# Swapping side chains on a nanobody against a phosphopantetheine binding protein

The target, a phosphopantetheine binding protein from Actinomycetes: MDDMLVSGSAPASSQDDLRRWLTARVADYLECPAEGIDPLVPLGEYGLDSVVALAVAGEIEDHLNVTLDSTVLWDHPSIDALARYLHPTD

The starting binder, a nanobody of 119 residues: QVQLVESGGGLVQAGGTLKLSCAASGSIASILRLAWYRQAPGKQRELVASIYAYGATDYADSVKGRFTISKDNAENTLYLRMNSLKPEDTAVYYCKALELRYSGRYPYWGQGTQVTVSS

Here is the predicted structure of the unmutated complex.
Amino acid sequence: MDDMLVSGSAPASSQDDLRRWLTARVADYLECPAEGIDPLVPLGEYGLDSVVALAVAGEIEDHLNVTLDSTVLWDHPSIDALARYLHPTD
Amino acid sequence: QVQLVESGGGLVQAGGTLKLSCAASGSIASILRLAWYRQAPGKQRELVASIYAYGATDYADSVKGRFTISKDNAENTLYLRMNSLKPEDTAVYYCKALELRYSGRYPYWGQGTQVTVSS
């Protein structure tokens, strides 16, 4: 029964898991190393353009099963801002 | 607009179990975050548990291992199963939905259901 993969491994994408996932996807799109991406730095500083921003937004929608405004990466332009917006804990 | 109605509260002895339900007026499958909060007399409202559209869950330390949040997308219902209840769990429990829309995140609250745990 794999749905009983023991605590901590199966269920939760914590906010940190979301940051790691976002970093990996953005790094892939920007063709740069994931460890070279600072989650606090606006992604535009890494050369993210509008085509990549729309592609990333689409992947986030599919991954999180939500609908996003096309401006989400402009409104929340860093990985940390995105993670806090999409995985609110308060 | 999402309407939320809680049910399943009541009086239970310490050590007992209750299952709360929160019926939503529409689809919950893509609601960003569904959550249970509680407010005991004289205290601030506190987060109890959250479940996100992508399956992640978070719990307050005080309820970990005793409470389980879940949802049924087909029934548009959020649940909170509360085991090993303590008098300290006595509170009004509120359902919250945080809907993600074009212009931001929109919270919707239920009216609450009373849970009373007698010693």

Residues are numbered sequentially along each chain, without an antibody numbering scheme. All structures and binding outcomes here were computed, and none was measured.

The site centered on the target's C-terminal end, where a helix carrying Tyr85 and Leu86 runs into a tail of His87, Pro88, Thr89 and Asp90. Nearby lay the target's Leu64 to Asp69 stretch and its N-terminal loop around Ser13. In the starting model, the binder's Leu32, Arg33, Tyr52 and Leu98 gathered around target Pro88. Binder Tyr54 reached target Leu64 and His87, while Leu100 and Arg105, in CDR3, met target Tyr85. Each mutant was built on the working design, meaning the best one so far, and compared with it.

1. S30L and G104V, made together, were predicted to destabilize the complex. Binder Ser30, in CDR1, had only grazed target Asn65 and Val66, and Gly104, in CDR3, had brushed target Tyr85. Both swaps put greasy bulk where a small residue had been, and the mutant could not be placed reliably on the target. Crowding was a possible cause, though neither swap could be blamed individually. The starting sequence remained the working design.

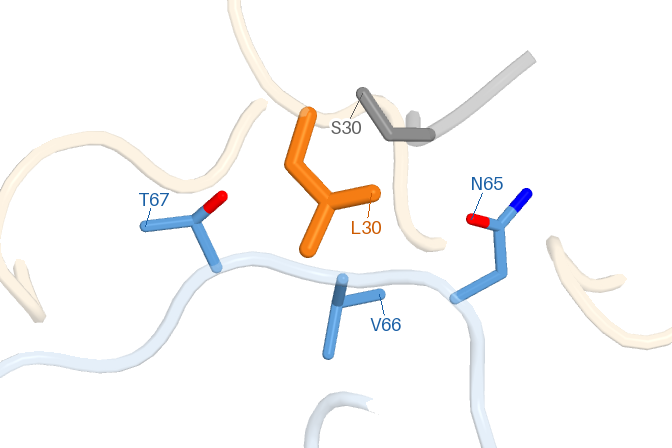
S30L laid onto the earlier design's pose, with the old side chain gray, the new one orange, and target Asn65, Val66 and Thr67 blue. Each close-up shows one of several predicted models, with close polar atoms joined by dashes; the text counts only contacts that most of the models share.

2. The mutant with D58Q and Y102G was expected to bind more tightly than the working design. In CDR2, Asp58 had hydrogen-bonded to target His87, whereas the longer, neutral Gln58 lay against target Thr89 and bonded to its backbone. In CDR3, Tyr102 had rested on target Asp69, and Gly102 hardly touched it. Elsewhere, binder Ser103 gained contact and a hydrogen bond with target Asp75, and binder Arg33 gained a bond to the target's Thr89 backbone. Glycine may have freed the loop to bring Ser103 into place, but the credit belonged to the pair. Both swaps were carried forward.

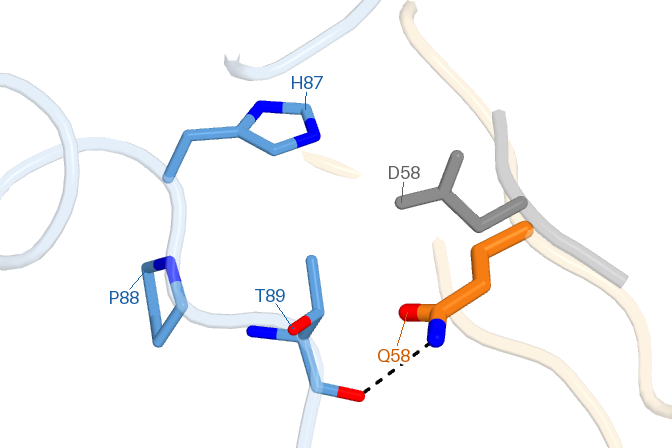
D58Q beside target His87, Pro88 and Thr89.

3. For Y54I with S103Y, the model gave severely impaired binding. Binder Tyr54, in CDR2, had nestled against target Ala12, Leu64 and His87, with hydrogen bonds to His87 and the Leu86 backbone. Isoleucine has neither a ring nor a hydroxyl. Meanwhile, a much larger residue replaced binder Ser103, which had bonded to target Asp75 and, through its backbone, to His76. No dependable pose emerged, and either change could have been responsible. Both were dropped.

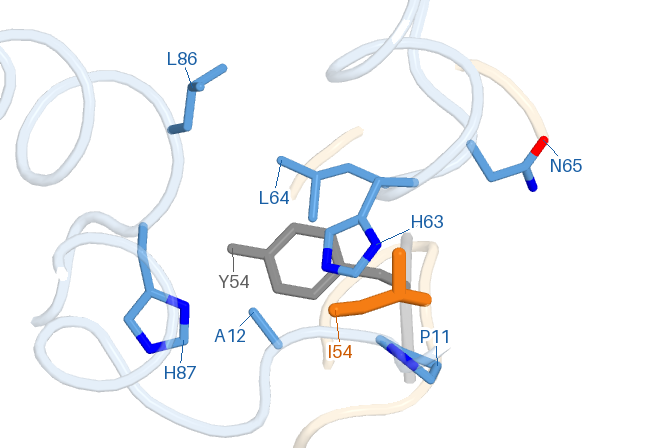
Y54I laid onto the earlier design's pose, near target Ala12, Leu64, Leu86 and His87.

4. Y52F with A56L came out as probably far looser than the working design. Binder Tyr52 had leaned on target His87 and Pro88 and hydrogen-bonded to the Pro88 backbone. Phenylalanine keeps the ring but lacks the hydroxyl for such a bond. Binder Ala56, also in CDR2, had sat against target Ser13, where leucine might have been too large. With two swaps and no trustworthy pose, these explanations could not be separated, and the pair was set aside.

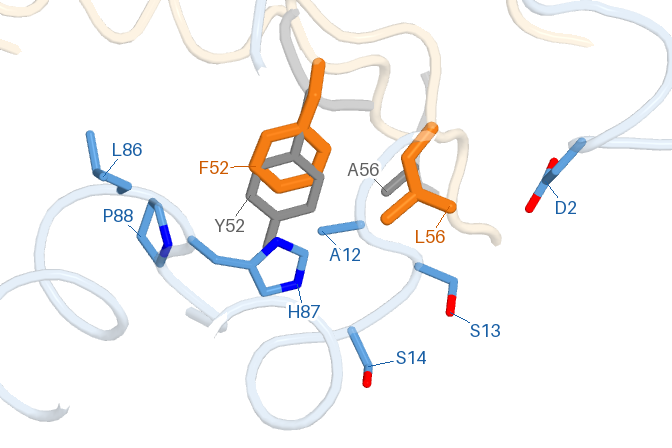
Y52F and A56L with target Ser13, His87, Pro88 and their neighbors.

5. The calculation for Y54K suggested much poorer binding. This swap tested the binder's Tyr54 on its own, and the mutant had no convincing placement on the target. Lysine is long, but a flexible chain with a charged tip is a poor substitute for a flat ring beside target Leu64 and His87. Losing the tyrosine's combination of packing and hydrogen bonding was the likely cost, so Tyr54 stayed.

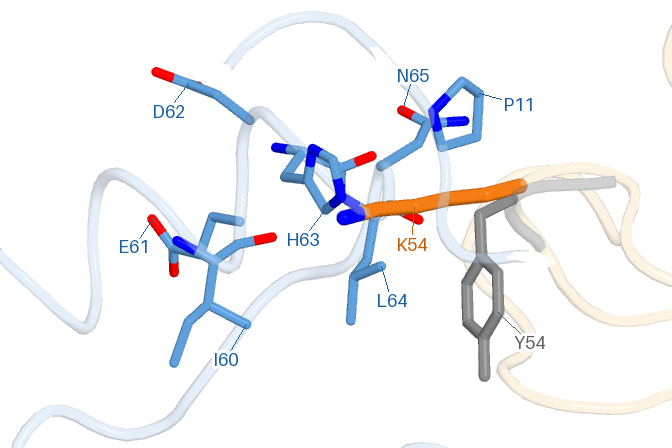
Y54K laid onto the earlier design's pose, near target Pro11, His63, Leu64 and Asn65.

6. Y54E on the binder sent predicted binding sharply down, again without a reliable pose. Glutamate can accept hydrogen bonds, but it normally cannot donate one to a backbone carbonyl such as that of target Leu86. Since both charges fared badly at this position, the missing tyrosine seemed a better explanation than the sign of the charge. The working design was unchanged.

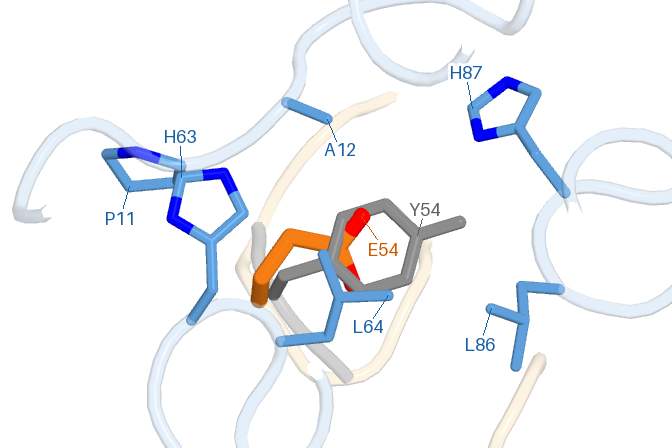
Y54E laid onto the earlier design's pose, near target Ala12, Leu64, Leu86 and His87.

7. L100T was predicted to destabilize the complex greatly. Binder Leu100, in CDR3, had pressed against target Tyr85, a hydrocarbon side chain meeting an aromatic one. Threonine is shorter and more polar, and probably could not cover the same surface. The model found no secure arrangement for this mutant, and leucine was retained.

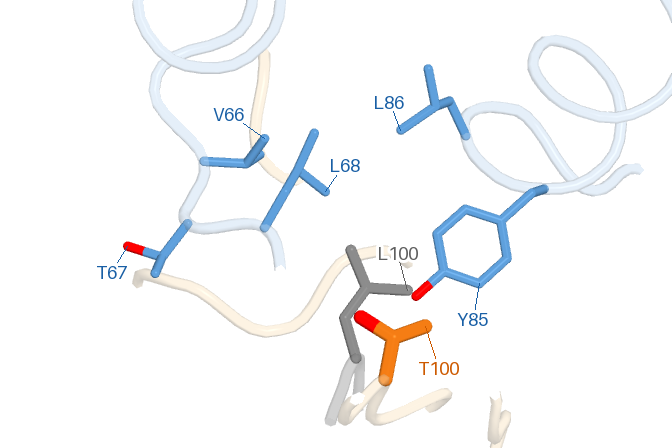
L100T near target Val66, Leu68, Tyr85 and Leu86.

8. The Q58T mutant was expected to bind less tightly than the working design. Binder Gln58 had touched target Thr89 and hydrogen-bonded to its backbone. Threonine also forms hydrogen bonds, but its hydroxyl sits close to the main chain and may have lacked the reach. The pose was too uncertain to confirm that, and Gln58 stayed.

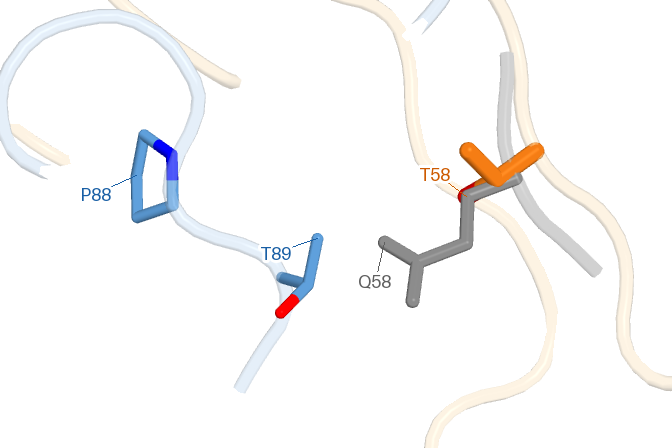
Q58T beside target Pro88 and Thr89.

9. For R105Q, the model gave improved binding. Binder Arg105 had bonded to the backbones of target Arg84 and Tyr85 and rested against Tyr85 and Pro88. Gln105 kept only the Tyr85 interactions, so the contacts alone did not explain the gain. Perhaps a neutral amide was easier to accommodate than a positive charge so near the target's Arg84. The swap joined the working design.

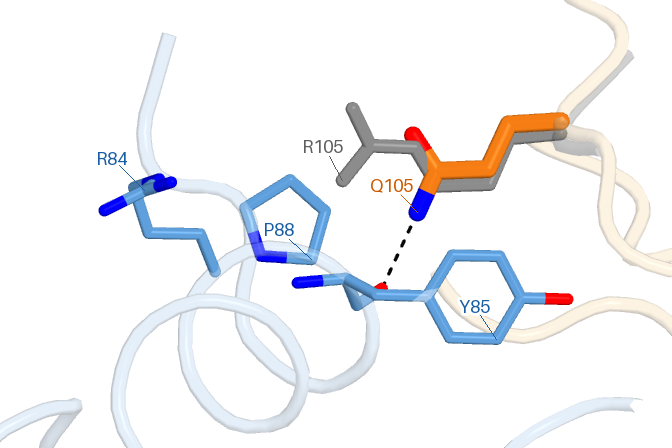
R105Q beside target Arg84, Tyr85 and Pro88.

10. L32F with Y54L emerged as probably much looser than the working design. Binder Leu32, in CDR1, had fitted against target Leu86 and Pro88, where phenylalanine would need more room. At binder position 54, leucine offered a greasy surface but no side-chain hydrogen bonds to target Leu86 or His87. The mutant had no credible pose. Given the earlier Tyr54 results, it said little about Phe32 itself, and neither swap was kept.

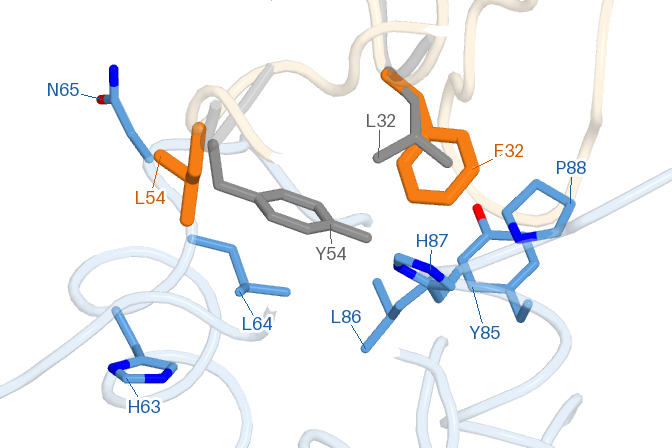
L32F and Y54L laid onto the earlier design's pose, near target Leu64, Leu86, His87 and Pro88.

11. Modelling L32A suggested far poorer binding, with no well-defined pose. Alanine trims leucine to a single methyl group, which presumably left a gap against target Leu86 and Pro88. As a lone swap, it gave direct evidence that the binder's Leu32 mattered in the model. Leucine stayed.

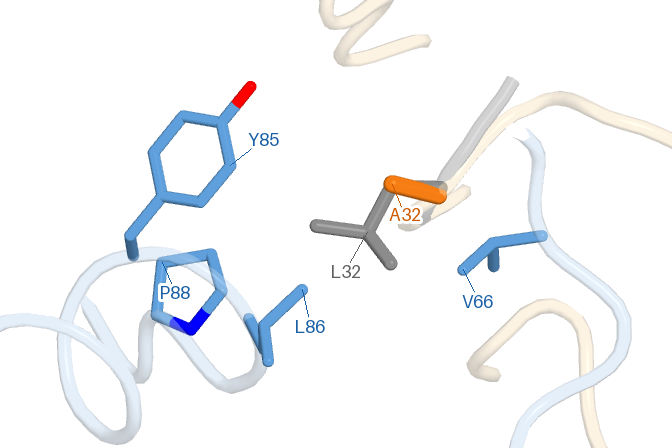
L32A laid onto the earlier design's pose, near target Val66, Tyr85, Leu86 and Pro88.

12. G102P brought predicted binding down. Binder Pro102 made firmer contact with target Asp69 than glycine had, but neighboring Ser103 lost its contact and hydrogen bond with target Asp75, along with its backbone bond to His76. Proline restricts the backbone and probably held CDR3 in a less useful shape. Ser103 had also lacked the Asp75 bond when position 102 was tyrosine, which suggested that glycine helped by letting its neighbor reach the target. Gly102 was retained.

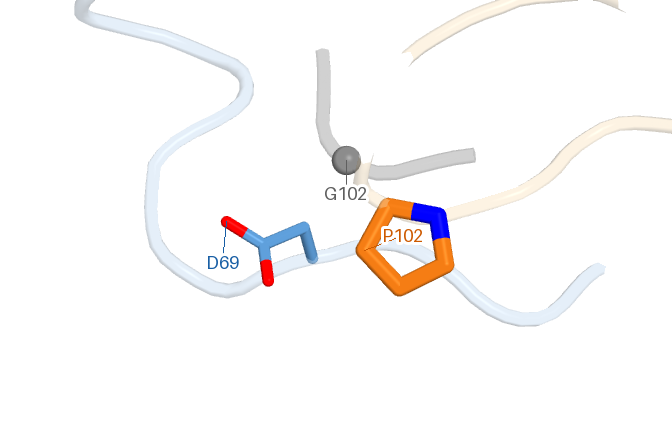
G102P beside target Asp69.

13. G104F was predicted to destabilize the complex. Binder Gly104 had only skimmed target Tyr85, and Phe104 did no more, despite its large ring. The contacts did not account for the loss. Glycine can adopt backbone angles that other residues find costly, which may have mattered in this part of CDR3. The swap was dropped.

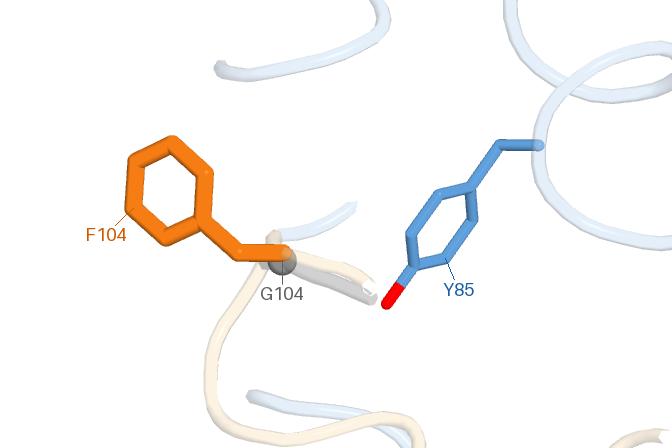
G104F near target Tyr85.

14. The S30N mutant was expected to bind more tightly than the working design. Binder Ser30 had no steady contact with the target, whereas Asn30 lay against target Thr67 and hydrogen-bonded to its backbone. Binder Leu100 also picked up contact with target Val66. A slightly longer polar side chain apparently suited this exposed stretch of backbone, offering a bond that the leucine tried earlier could not. Asn30 was carried forward.

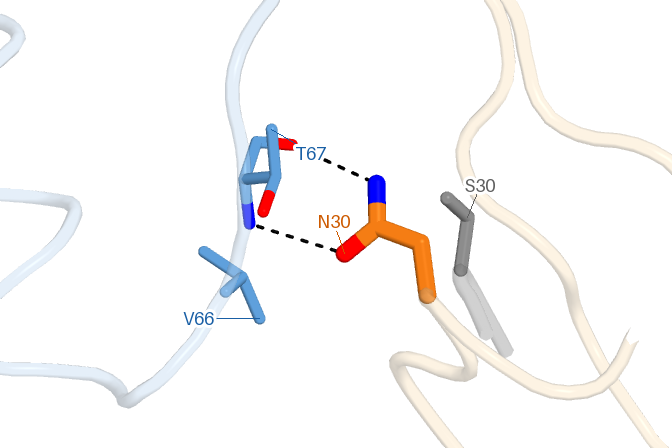
S30N beside target Val66 and Thr67.

15. For Y54S with G104D, the model gave impaired binding. Binder Ser54 touched target Leu64 and made a backbone-to-backbone bond with it, but lost the tyrosine's links to Ala12, Leu86 and His87. Binder Asp104 lacked the backbone bond that Gly104 now made to target Tyr85. The interface also shifted: binder Ala53 bonded to target Asn65, Gln58 bonded to target His87, and Tyr37 touched target Asp90, while binder Arg33 let go of target Pro88 and Thr89. Those new contacts may explain why the drop was milder than for the other Tyr54 mutants, though the two swaps could not be disentangled. Neither was kept.

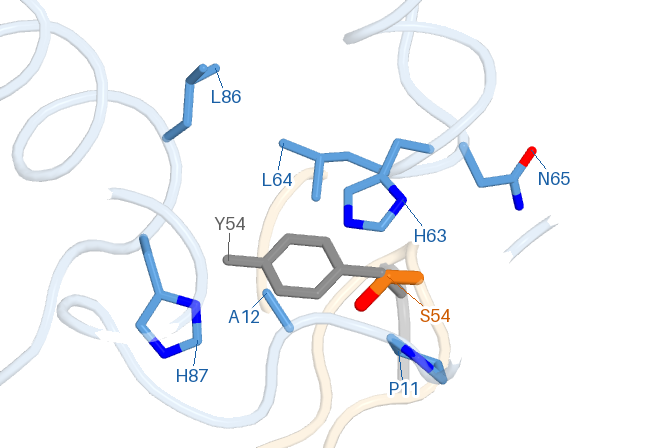
Y54S near target Ala12, Leu64, Asn65, Leu86 and His87.

16. L100Y came out as probably far looser than the working design. Binder Leu100 had been touching both target Val66 and Tyr85, and the tyrosine mutant could not be positioned with any certainty. A larger, rigid ring may simply not have fitted there. Together with the threonine result, this pointed to a narrow preference for size and shape, and Leu100 stayed.

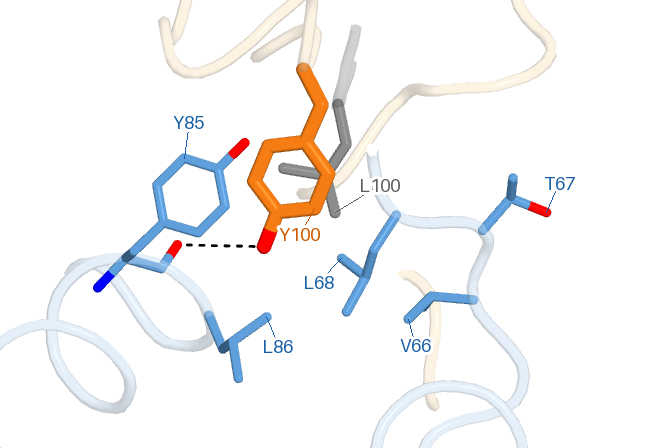
L100Y near target Val66, Leu68, Tyr85 and Leu86.

17. Modelling Q105R, which restored the original residue, suggested poorer binding. Binder Arg105 kept the Tyr85 interactions and regained the target's Arg84 backbone and Pro88, while binder Ser103 added a backbone bond to target Tyr85. However, binder Leu98 lost its contact with target Pro88, perhaps displaced by the arginine. Glutamine had now been favored in both directions, despite arginine touching more of the target, and it was retained.

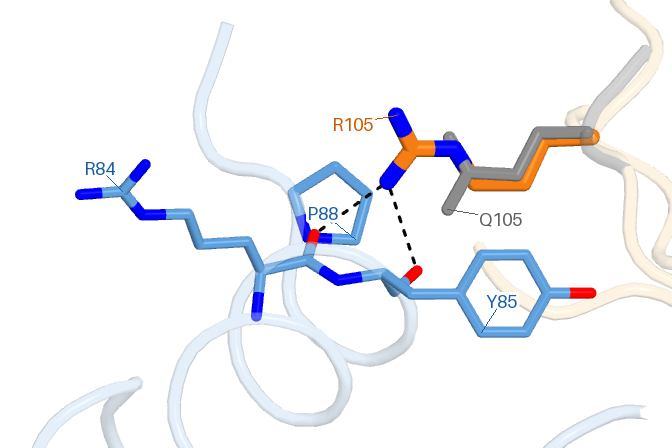
Q105R beside target Arg84, Tyr85 and Pro88.

18. L100I moved predicted binding down. Binder Ile100 still met target Tyr85 but no longer reached Val66, and binder Gly104 lost its backbone bond to target Tyr85. Isoleucine has the same atoms as leucine but branches closer to the backbone, which probably altered both its reach and the set of the loop. It cost less than threonine or tyrosine had, but leucine stayed.

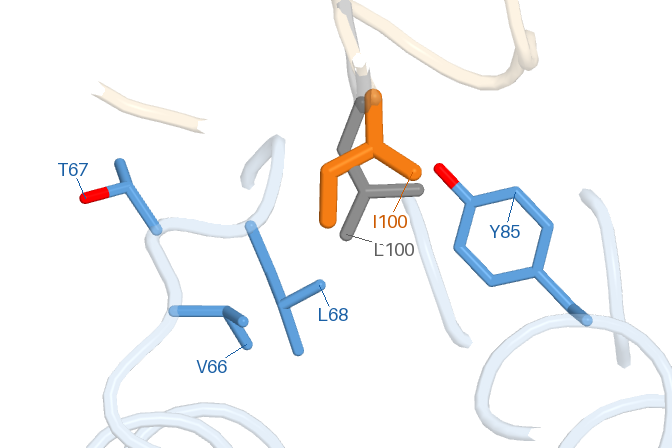
L100I near target Val66, Thr67, Leu68 and Tyr85.

The best design was mutant 14, carrying S30N, D58Q, Y102G and R105Q. Its interface was modelled with confidence, and its predicted binding was far better than that of the starting nanobody.

The final sequence: QVQLVESGGGLVQAGGTLKLSCAASGSIANILRLAWYRQAPGKQRELVASIYAYGATQYADSVKGRFTISKDNAENTLYLRMNSLKPEDTAVYYCKALELRGSGQYPYWGQGTQVTVSS

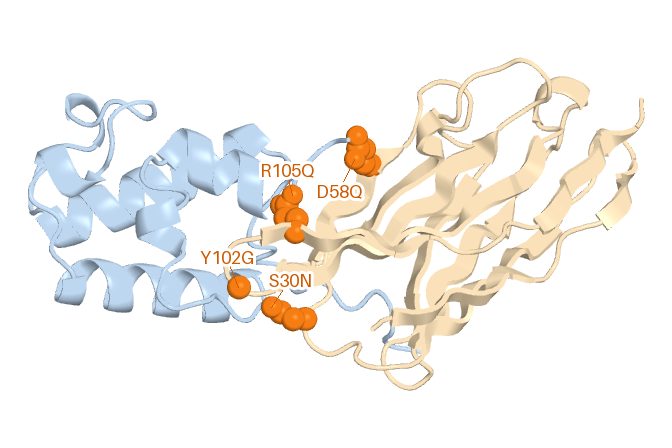
The whole final complex, with the target pale blue, the binder pale orange, and side chains that differ from the start shown as orange spheres.

The predictions favored a binder that gripped the target's Tyr85 to Thr89 segment with closely fitted side chains. Binder Tyr54 supplied a ring against target Leu64 and His87 plus hydrogen bonds to Leu86 and His87. Binder Leu32 covered target Leu86 and Pro88, and Leu100 spanned target Val66 and Tyr85. The binder's Arg33, Tyr52 and Leu98 completed the grip on target Pro88, although none was tested alone.

Around that core, the predictions favored neutral amides able to reach the target's backbone: Asn30 for target Thr67, Gln58 for Thr89 and Gln105 for Tyr85. In CDR3, they favored glycines at 102 and 104, flanking a serine that bonded to target Asp75. The changes they disfavored were replacing Tyr54, shrinking Leu32, reshaping Leu100, shortening Gln58, restoring the charge at 105, and stiffening or bulking up the CDR3 glycines.